The target is an HPr family phosphocarrier protein from Bacillales, and the binder is a nanobody, numbered sequentially along its chain rather than by an antibody scheme. All structures and binding changes here are computed, not measured in the lab.

Target sequence: MNKTYTIPFSEGLHARPASQFVQLVQDFDGHVQIDKEGKRINGKSVIHIMTLGAKKGDQLTIALTGEETAEAELFARLDDFFSA

Starting nanobody: QVQLQESGGGLVQAGGSLRLSCAASGSLNSINVMGWYRQAPGKQRELVAAIDSGGDTKYANSVKGRFTISRDNAANTVYLQMNSLKPEDTAVYYCNVMDISRGGDITNYWGQGTQVTVSS

Structure prediction before any mutation:
């Protein structure tokens, strides 16, 4: 299951927002993939998140692969995270 | 509070190898990044290699294929195997630990640095 988000943060997905994102997804029992303009990375990797170069207004497609209920729960948290 | 202890620097001839080690004492959060930076005279400190607690890595382009970063999570220790050393690798190498709290706060710890000198 996947969803597309627009980055709302003035600093982009870097520094504090990046660390907060990684903390949010670490507990997910499954795979987290992020796609930005065809560039695909492991969403649990703080190194790869911080080097993605994602800025305010960029779109990210997040793909979760795991148990259906766990995916829905994490997407609810991601919806809240990206609405900030 | 985290304390870093570096070892393994020194003088080596071009083409040689060195292995750097850095042990972190104290408590680290489960999400952290350990790595090595270097600073040559007159240059800014630059990333050499980093490895996160999940094992994902990043290398500077100038060291890819020659340097290998690894870590022992049980010992909170990071290693840098440096092969095929060049005079251009001469610098002070700093251990870094970026620790990430549950709230997303970032704390960086730095070692004192160890000199690596590669003679031609």
């Amino acid at each position: 299951m996947n969803k597309t988000y627009t980055i709302p943060f003035s600093e982009g997905l870097h520094a504090r927002p990046a660390s907060q994102f990684v903390q949010l997804v670490q507990d997910f029992d499954g795979h987290v993939q992020i796609d930005k303009e065809g560039k695909r990375i492991n969403g649990k990797s703080v190194i790869h998140i911080m080097t993605l170069g994602a800025k305010k207004g960029d779109q990210l497609t997040i793909a979760l692969t795991g148990e259906e209920t766990a995916e829905a729960e994490l997407f609810a948290r991601l919806d809240d995270f990206f609405s900030a | 509070q985290v304390q870093l202890q570096e070892s393994g620097g020194g003088l080596v001839q071009a083409g040689g190898s060195l292995r750097l080690s850095c042990a972190a004492s104290g408590s680290l959060n489960s999400i952290n990044v350990m790595g090595w930076y270097r600073q040559a005279p007159g240059k800014q400190r630059e990333l050499v290699a980093a490895i996160d607690s999940g094992g994902d890595t990043k290398y500077a382009n100038s060291v890819k294929g020659r340097f290998t970063i690894s870590r022992d999570n049980a010992a909170n220790t990071v290693y840098l195997q440096m092969n095929s050393l060049k005079p251009e690798d001469t610098a002070v190498y700093y251990c870094n630990v970026m620790d990430i709290s549950r709230g997303g706060d970032i704390t960086n710890y730095w070692g004192q640095g160890t000199q690596v000198t590669v003679s031609s």

The starting design sits across two helical stretches of the target. In CDR1, Ile31 rests against target Val22, Gln23 and Gln26, and Val33 against target Ile47. In CDR2, Asp52 and Asp56 hydrogen-bond to target Ser45 and Asn42, respectively. CDR3 follows the helix carrying target Ser19 and Gln23, with Asp105 forming a salt bridge to target Arg16. Each step makes one swap in the parent sequence, meaning the best design so far.

Would you expect Ile31 to Tyr, in CDR1, to destabilise the complex?

Result: No, the complex is predicted to be more stable, and this becomes the parent sequence. Tyrosine gives up target Gln23 but keeps Val22 and Gln26, and it reaches Val46, touching it and hydrogen-bonding to its backbone. A long ring with a polar tip seems suited to bridging the two helices. Elsewhere, binder Asp56 and Thr57 gain hydrogen bonds to target His48, binder Arg102 pairs with target Asp27, and binder Met98 leaves target Met50.

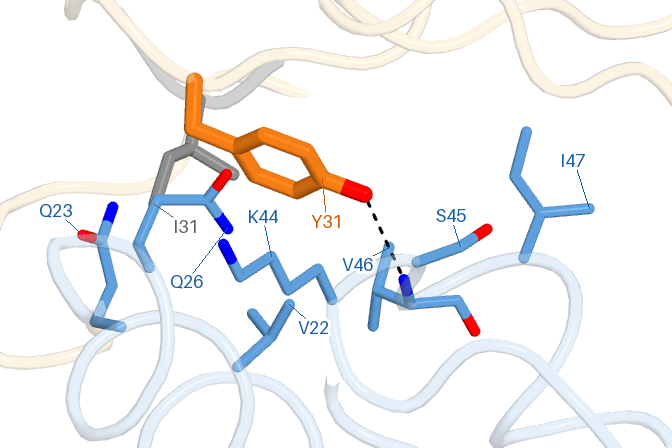
Ile31 to Tyr near target Val22, Gln26 and Val46, with the old side chain gray, the new one orange and target residues blue. Only one of the repeated predictions is pictured each time, with dashes for its possible hydrogen bonds; the discussion ignores those that don't recur across predictions.

Where does Arg102 to Ser, in CDR3, stand relative to the parent sequence?

Result: Behind it in predicted binding. Arginine forms a salt bridge with target Asp27, whereas the short, neutral serine only grazes target Gln23. Losing that charge pair is the likely cost.

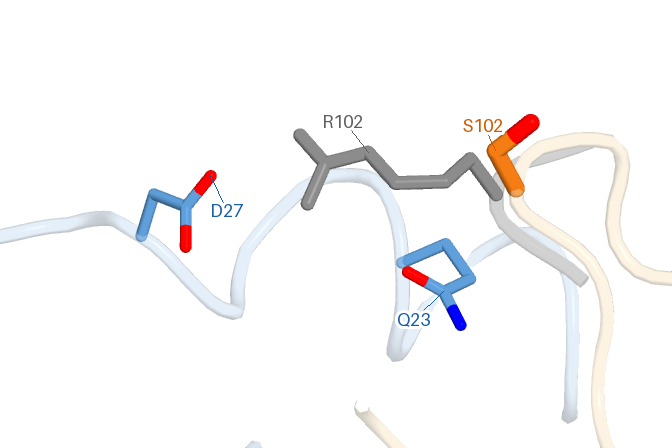
Arg102 to Ser, with target Gln23 and Asp27.

Does Tyr31 to Asn make the nanobody a weaker binder?

Result: Yes, it is predicted to be much weaker. The variant cannot be placed reliably, so its contacts are unknown. Asparagine is probably too short and polar to replace a ring spanning target Val22 and Val46.

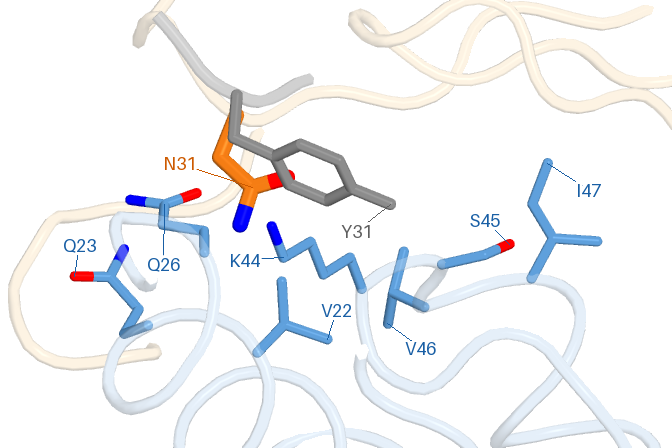
Tyr31 to Asn, with target Val22, Gln26 and Val46.

Should we expect Gly103 to Asn, in CDR3, to destabilise the complex?

Result: No, the model favors the new complex, and the swap is carried forward. Glycine only brushes target Arg16 and Gln20, while asparagine hydrogen-bonds to Arg16 through its own backbone. The side chain may therefore help indirectly, by steadying the loop in a suitable shape.

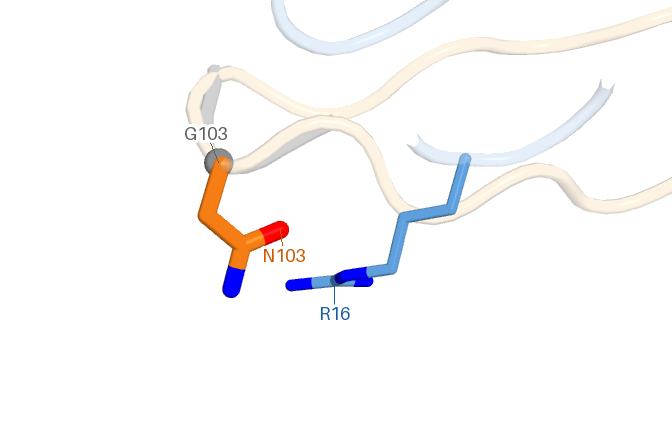
Gly103 to Asn, with target Arg16.

How does the neighbouring swap, Gly104 to Pro, compare with the parent sequence?

Result: Its predicted binding falls far behind. The glycine backbone hydrogen-bonds to target Ser19, but proline, which is rigid and has no amide hydrogen, merely skims target Gln23. The nanobody shifts, and despite some new contacts, its Tyr31 leaves target Val22 and Gln26 and its Asp52 loses target Ser45.

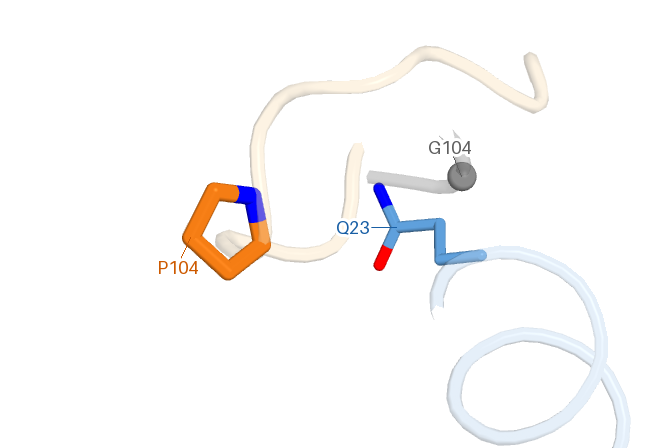
Gly104 to Pro near target Gln23, with the parent overlaid on the variant's pose.

Is the nanobody a weaker binder with Ile100 to Phe, in CDR3?

Result: Yes, far weaker by prediction. Like isoleucine, phenylalanine touches target Ser19 and Val46 and keeps a backbone hydrogen bond to Gln23. However, it no longer nestles against Gln23, and binder Ser101 loses its backbone bond to that residue. The bulkier ring may disturb the loop's fit, though these changes look modest for so large a drop.

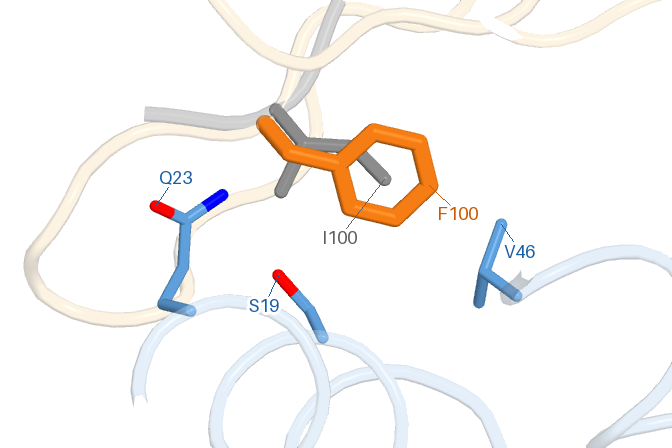
Ile100 to Phe, with target Ser19, Gln23 and Val46.

Would Gly104 to Asn destabilise the complex?

Result: Yes, the model points to a large loss of stability and offers no trustworthy pose. Unlike proline, asparagine retains an amide hydrogen, so that alone is not enough. The approach to target Ser19 may need glycine's small size or unusual backbone freedom.

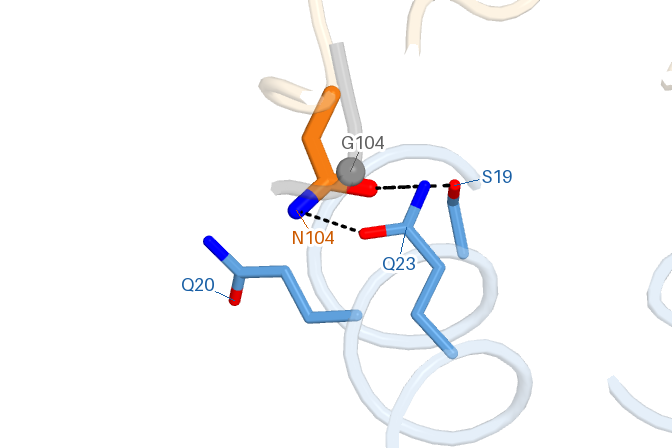
Gly104 to Asn, with target Ser19, Gln20 and Gln23.

Where does Tyr31 to Gln land against the parent sequence?

Result: Far behind in modelled binding. Glutamine still touches target Val22 and hydrogen-bonds to Gln26, but the link to Val46 is gone. Hydrogen bonds from binder Asp56 to target His48 and binder Ile100 to target Gln23 also disappear. A new polar contact apparently cannot replace the ring's bridge.

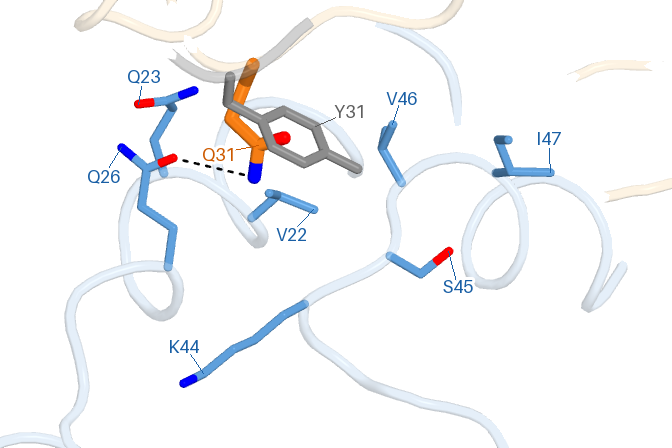
Tyr31 to Gln, with target Val22, Gln26 and Val46.

Does Asp56 to Val, in CDR2, weaken binding?

Result: Yes, the predicted binding is weaker. Valine still lies against target Ser45 and His48, but its nonpolar side chain cannot make aspartate's hydrogen bonds to Asn42 and His48. Binder Thr57 also loses its backbone bond to His48. This patch seems to need a polar partner.

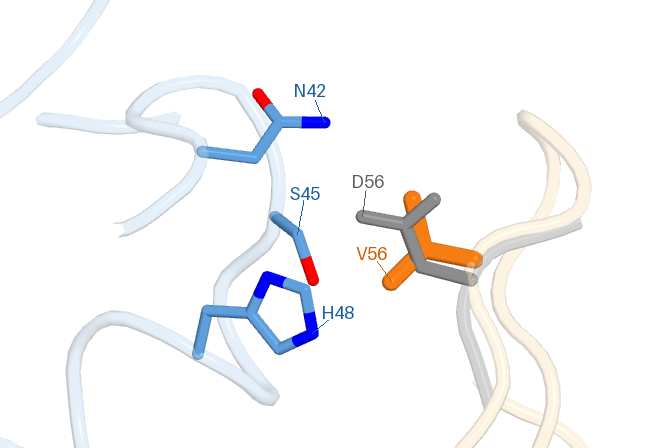
Asp56 to Val, with target Asn42, Ser45 and His48.

Would you expect Tyr31 to Val to destabilise the complex?

Result: Yes, stability is predicted to fall. Valine contacts target Gln23 and Gln26 but reaches neither Val22 nor Val46. Binder Val33 picks up target Val46 and binder Asp56 bonds to target Ser45, while CDR2's hydrogen bonds to His48 are lost. The penalty is milder than with asparagine or glutamine, suggesting that nonpolar character helps here.

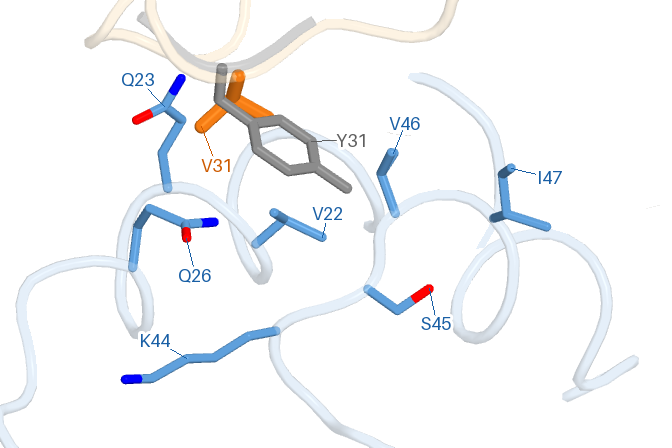
Tyr31 to Val, with target Val22, Gln23, Gln26 and Val46.

How does Val33 to Ala, in CDR1, measure up to the parent sequence?

Result: It trails in predicted binding. Valine sits against target Ile47, whereas alanine makes only glancing contact with Val46 and Ile47. Trimming the side chain probably leaves this hydrophobic spot poorly covered.

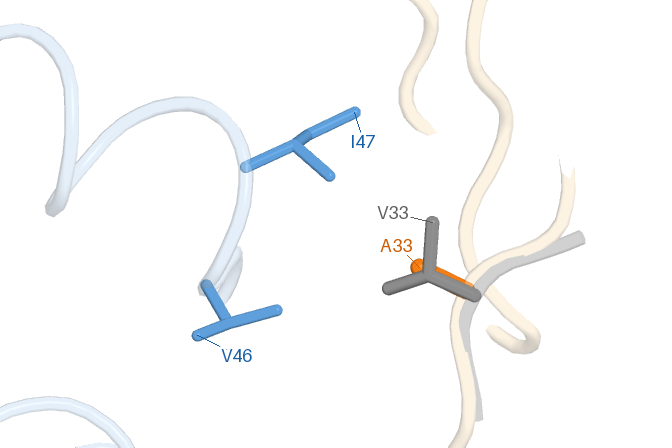
Val33 to Ala, with target Val46 and Ile47.

Does Asp56 to Asn make for a weaker binder?

Result: Not weaker; it is predicted to be stronger, and it becomes the parent sequence. Asparagine keeps the hydrogen bond to target Asn42 and still lies against Ser45 and His48. It drops the hydrogen bond to His48, and binder Ile106 loses target Ala15, so the contacts do not explain the gain. Possibly a neutral group of the same shape is easier to shield from water.

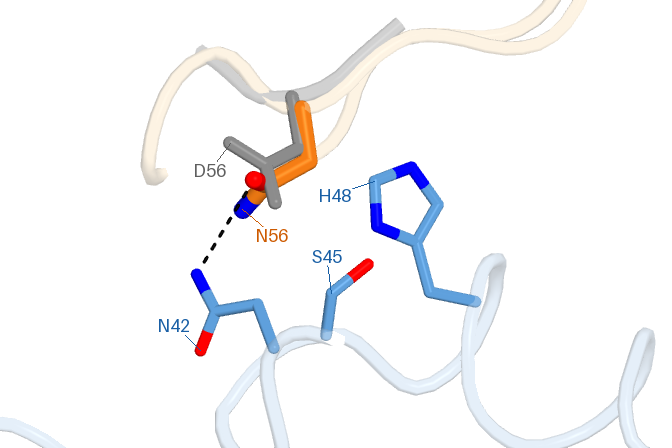
Asp56 to Asn, with target Asn42, Ser45 and His48.

Is Asn56 to Tyr likely to destabilise the complex?

Result: Yes, the computed complex is less stable. Tyrosine preserves the hydrogen bond to target Asn42 and the contacts with Ser45 and His48. It even leans on Asn42, while binder Ile106 regains target Ala15. The contacts give no clear reason for the decline, though the ring may be too bulky here.

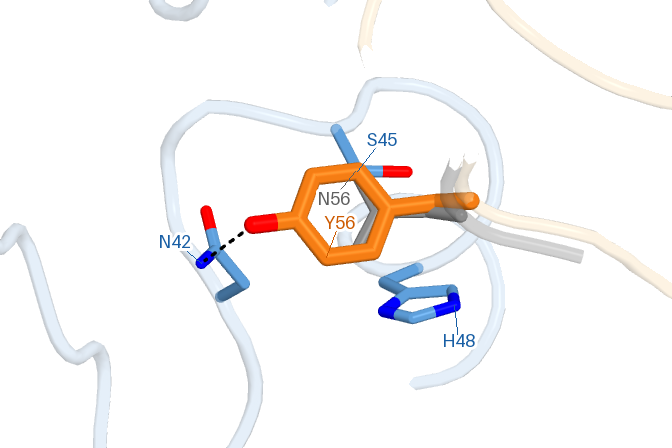
Asn56 to Tyr, with target Asn42, Ser45 and His48.

Where does Asn56 to Thr stand relative to the parent sequence?

Result: Behind it, according to the prediction. Threonine stays against target Ser45 and His48 but misses the hydrogen bond to Asn42, and binder Thr57 loses its backbone bond to His48. This echoes valine, which has a similar branched shape, so polarity seems useful only with the right reach.

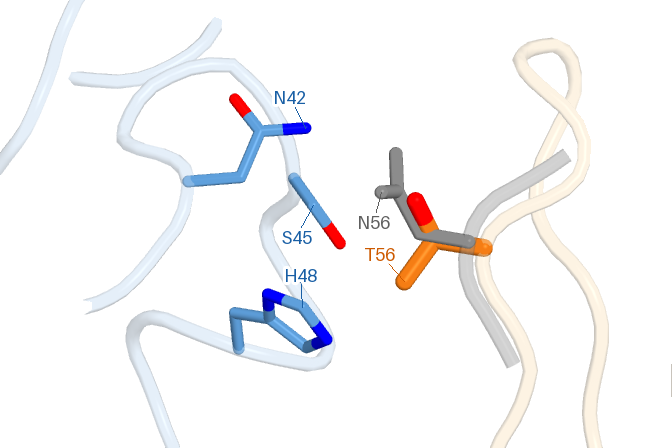
Asn56 to Thr, with target Asn42, Ser45 and His48.

Does Tyr31 to Ser weaken the binder?

Result: Yes, predicted binding is much weaker. Serine hydrogen-bonds to target Gln23 and abandons Val22, Gln26 and Val46. Binder Ile100 and Ser101 lose their backbone bonds to Gln23, although binder Ile106 regains target Ala15. A hydroxyl seems of little use without the ring that carries it across to Val46.

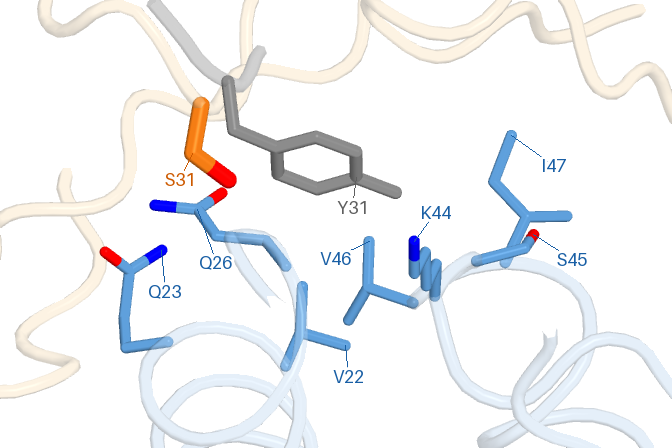
Tyr31 to Ser, with target Val22, Gln23, Gln26 and Val46.

Would you expect Gly104 to Tyr to destabilise the complex?

Result: Yes, the predicted destabilisation is large, and the pose is too uncertain to read. Taken with proline and asparagine, this suggests that the loop has little tolerance for a side chain where its backbone meets target Ser19.

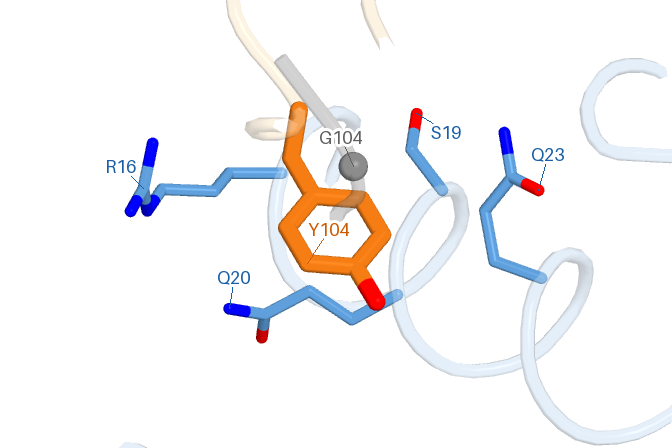
Gly104 to Tyr, with target Arg16, Ser19, Gln20 and Gln23.

How does Asp52 to Trp, in CDR2, compare with the parent sequence?

Result: It lags far behind in predicted binding. Aspartate hydrogen-bonds to target Ser45 while resting against Ile47, and with tryptophan no dependable arrangement emerges. The large indole probably crowds this spot and cannot reproduce the carboxylate's bond.

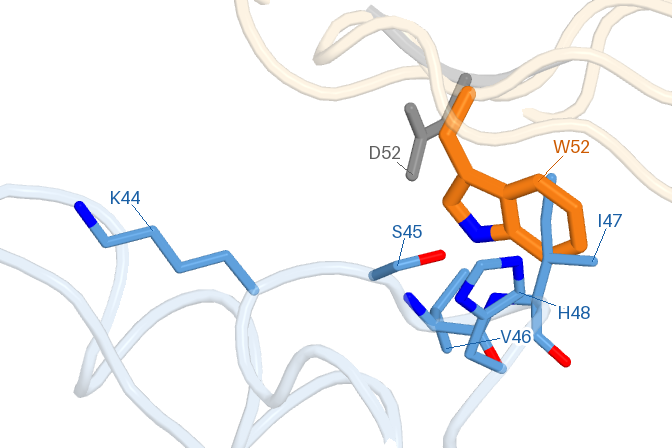
Asp52 to Trp near target Ser45 and Ile47, with the variant overlaid on the parent's pose.

Is the nanobody a weaker binder with Ile100 to Lys?

Result: Yes, it is expected to be far weaker. Isoleucine fits among target Ser19, Gln23 and Val46, but the lysine variant adopts a different pose, with the new side chain against target Met1. Burying a charge beside Val46 is probably too costly.

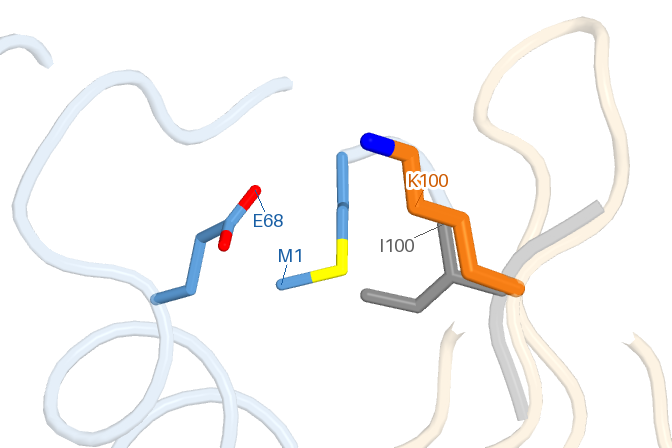
Ile100 to Lys near target Met1 and Glu68, with the parent overlaid on the variant's pose.

The best design overall combines Ile31 to Tyr, Gly103 to Asn and Asp56 to Asn. Its predicted binding is far better than that of the starting design, and its interface is modelled with confidence.

Final nanobody: QVQLQESGGGLVQAGGSLRLSCAASGSLNSYNVMGWYRQAPGKQRELVAAIDSGGNTKYANSVKGRFTISRDNAANTVYLQMNSLKPEDTAVYYCNVMDISRNGDITNYWGQGTQVTVSS

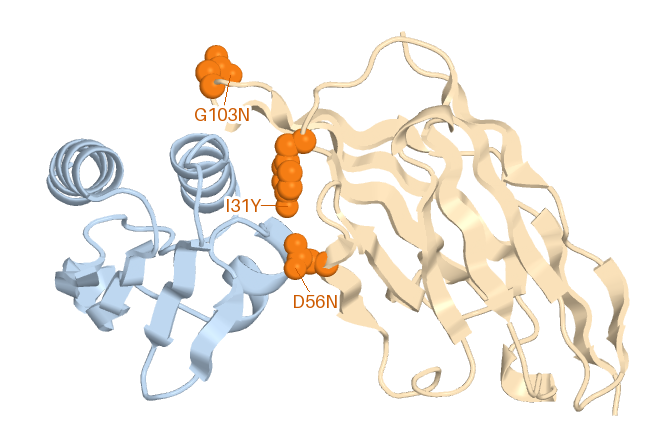
The final complex, with the target pale blue, the binder pale orange and the side chains that differ from the start as orange spheres.

So what does this target want from a binder? The predictions favor a bridge between its helices, with tyrosine at binder position 31 covering target Val22, Gln26 and Val46 and hydrogen-bonding to the Val46 backbone. They also favor branched hydrophobic side chains nearby: binder Val33 against target Ile47, and binder Ile100 among target Ser19, Gln23 and Val46.

In CDR2, compact polar residues are preferred, with Asp52 bonding to target Ser45 and Asn56 to target Asn42. In CDR3, the favored arrangement has Arg102 paired with target Asp27, Asn103 beside target Arg16, and Gly104 bonded through its backbone to target Ser19. Binder Asp105 keeps its salt bridge to target Arg16, though no swap tests its importance.

The predictions argue most strongly against replacing binder Gly104, putting smaller polar residues at 31, phenylalanine or lysine at 100, or tryptophan at 52. Milder penalties come from valine at 31, shortening Val33 or Arg102, and using valine, threonine or tyrosine at 56.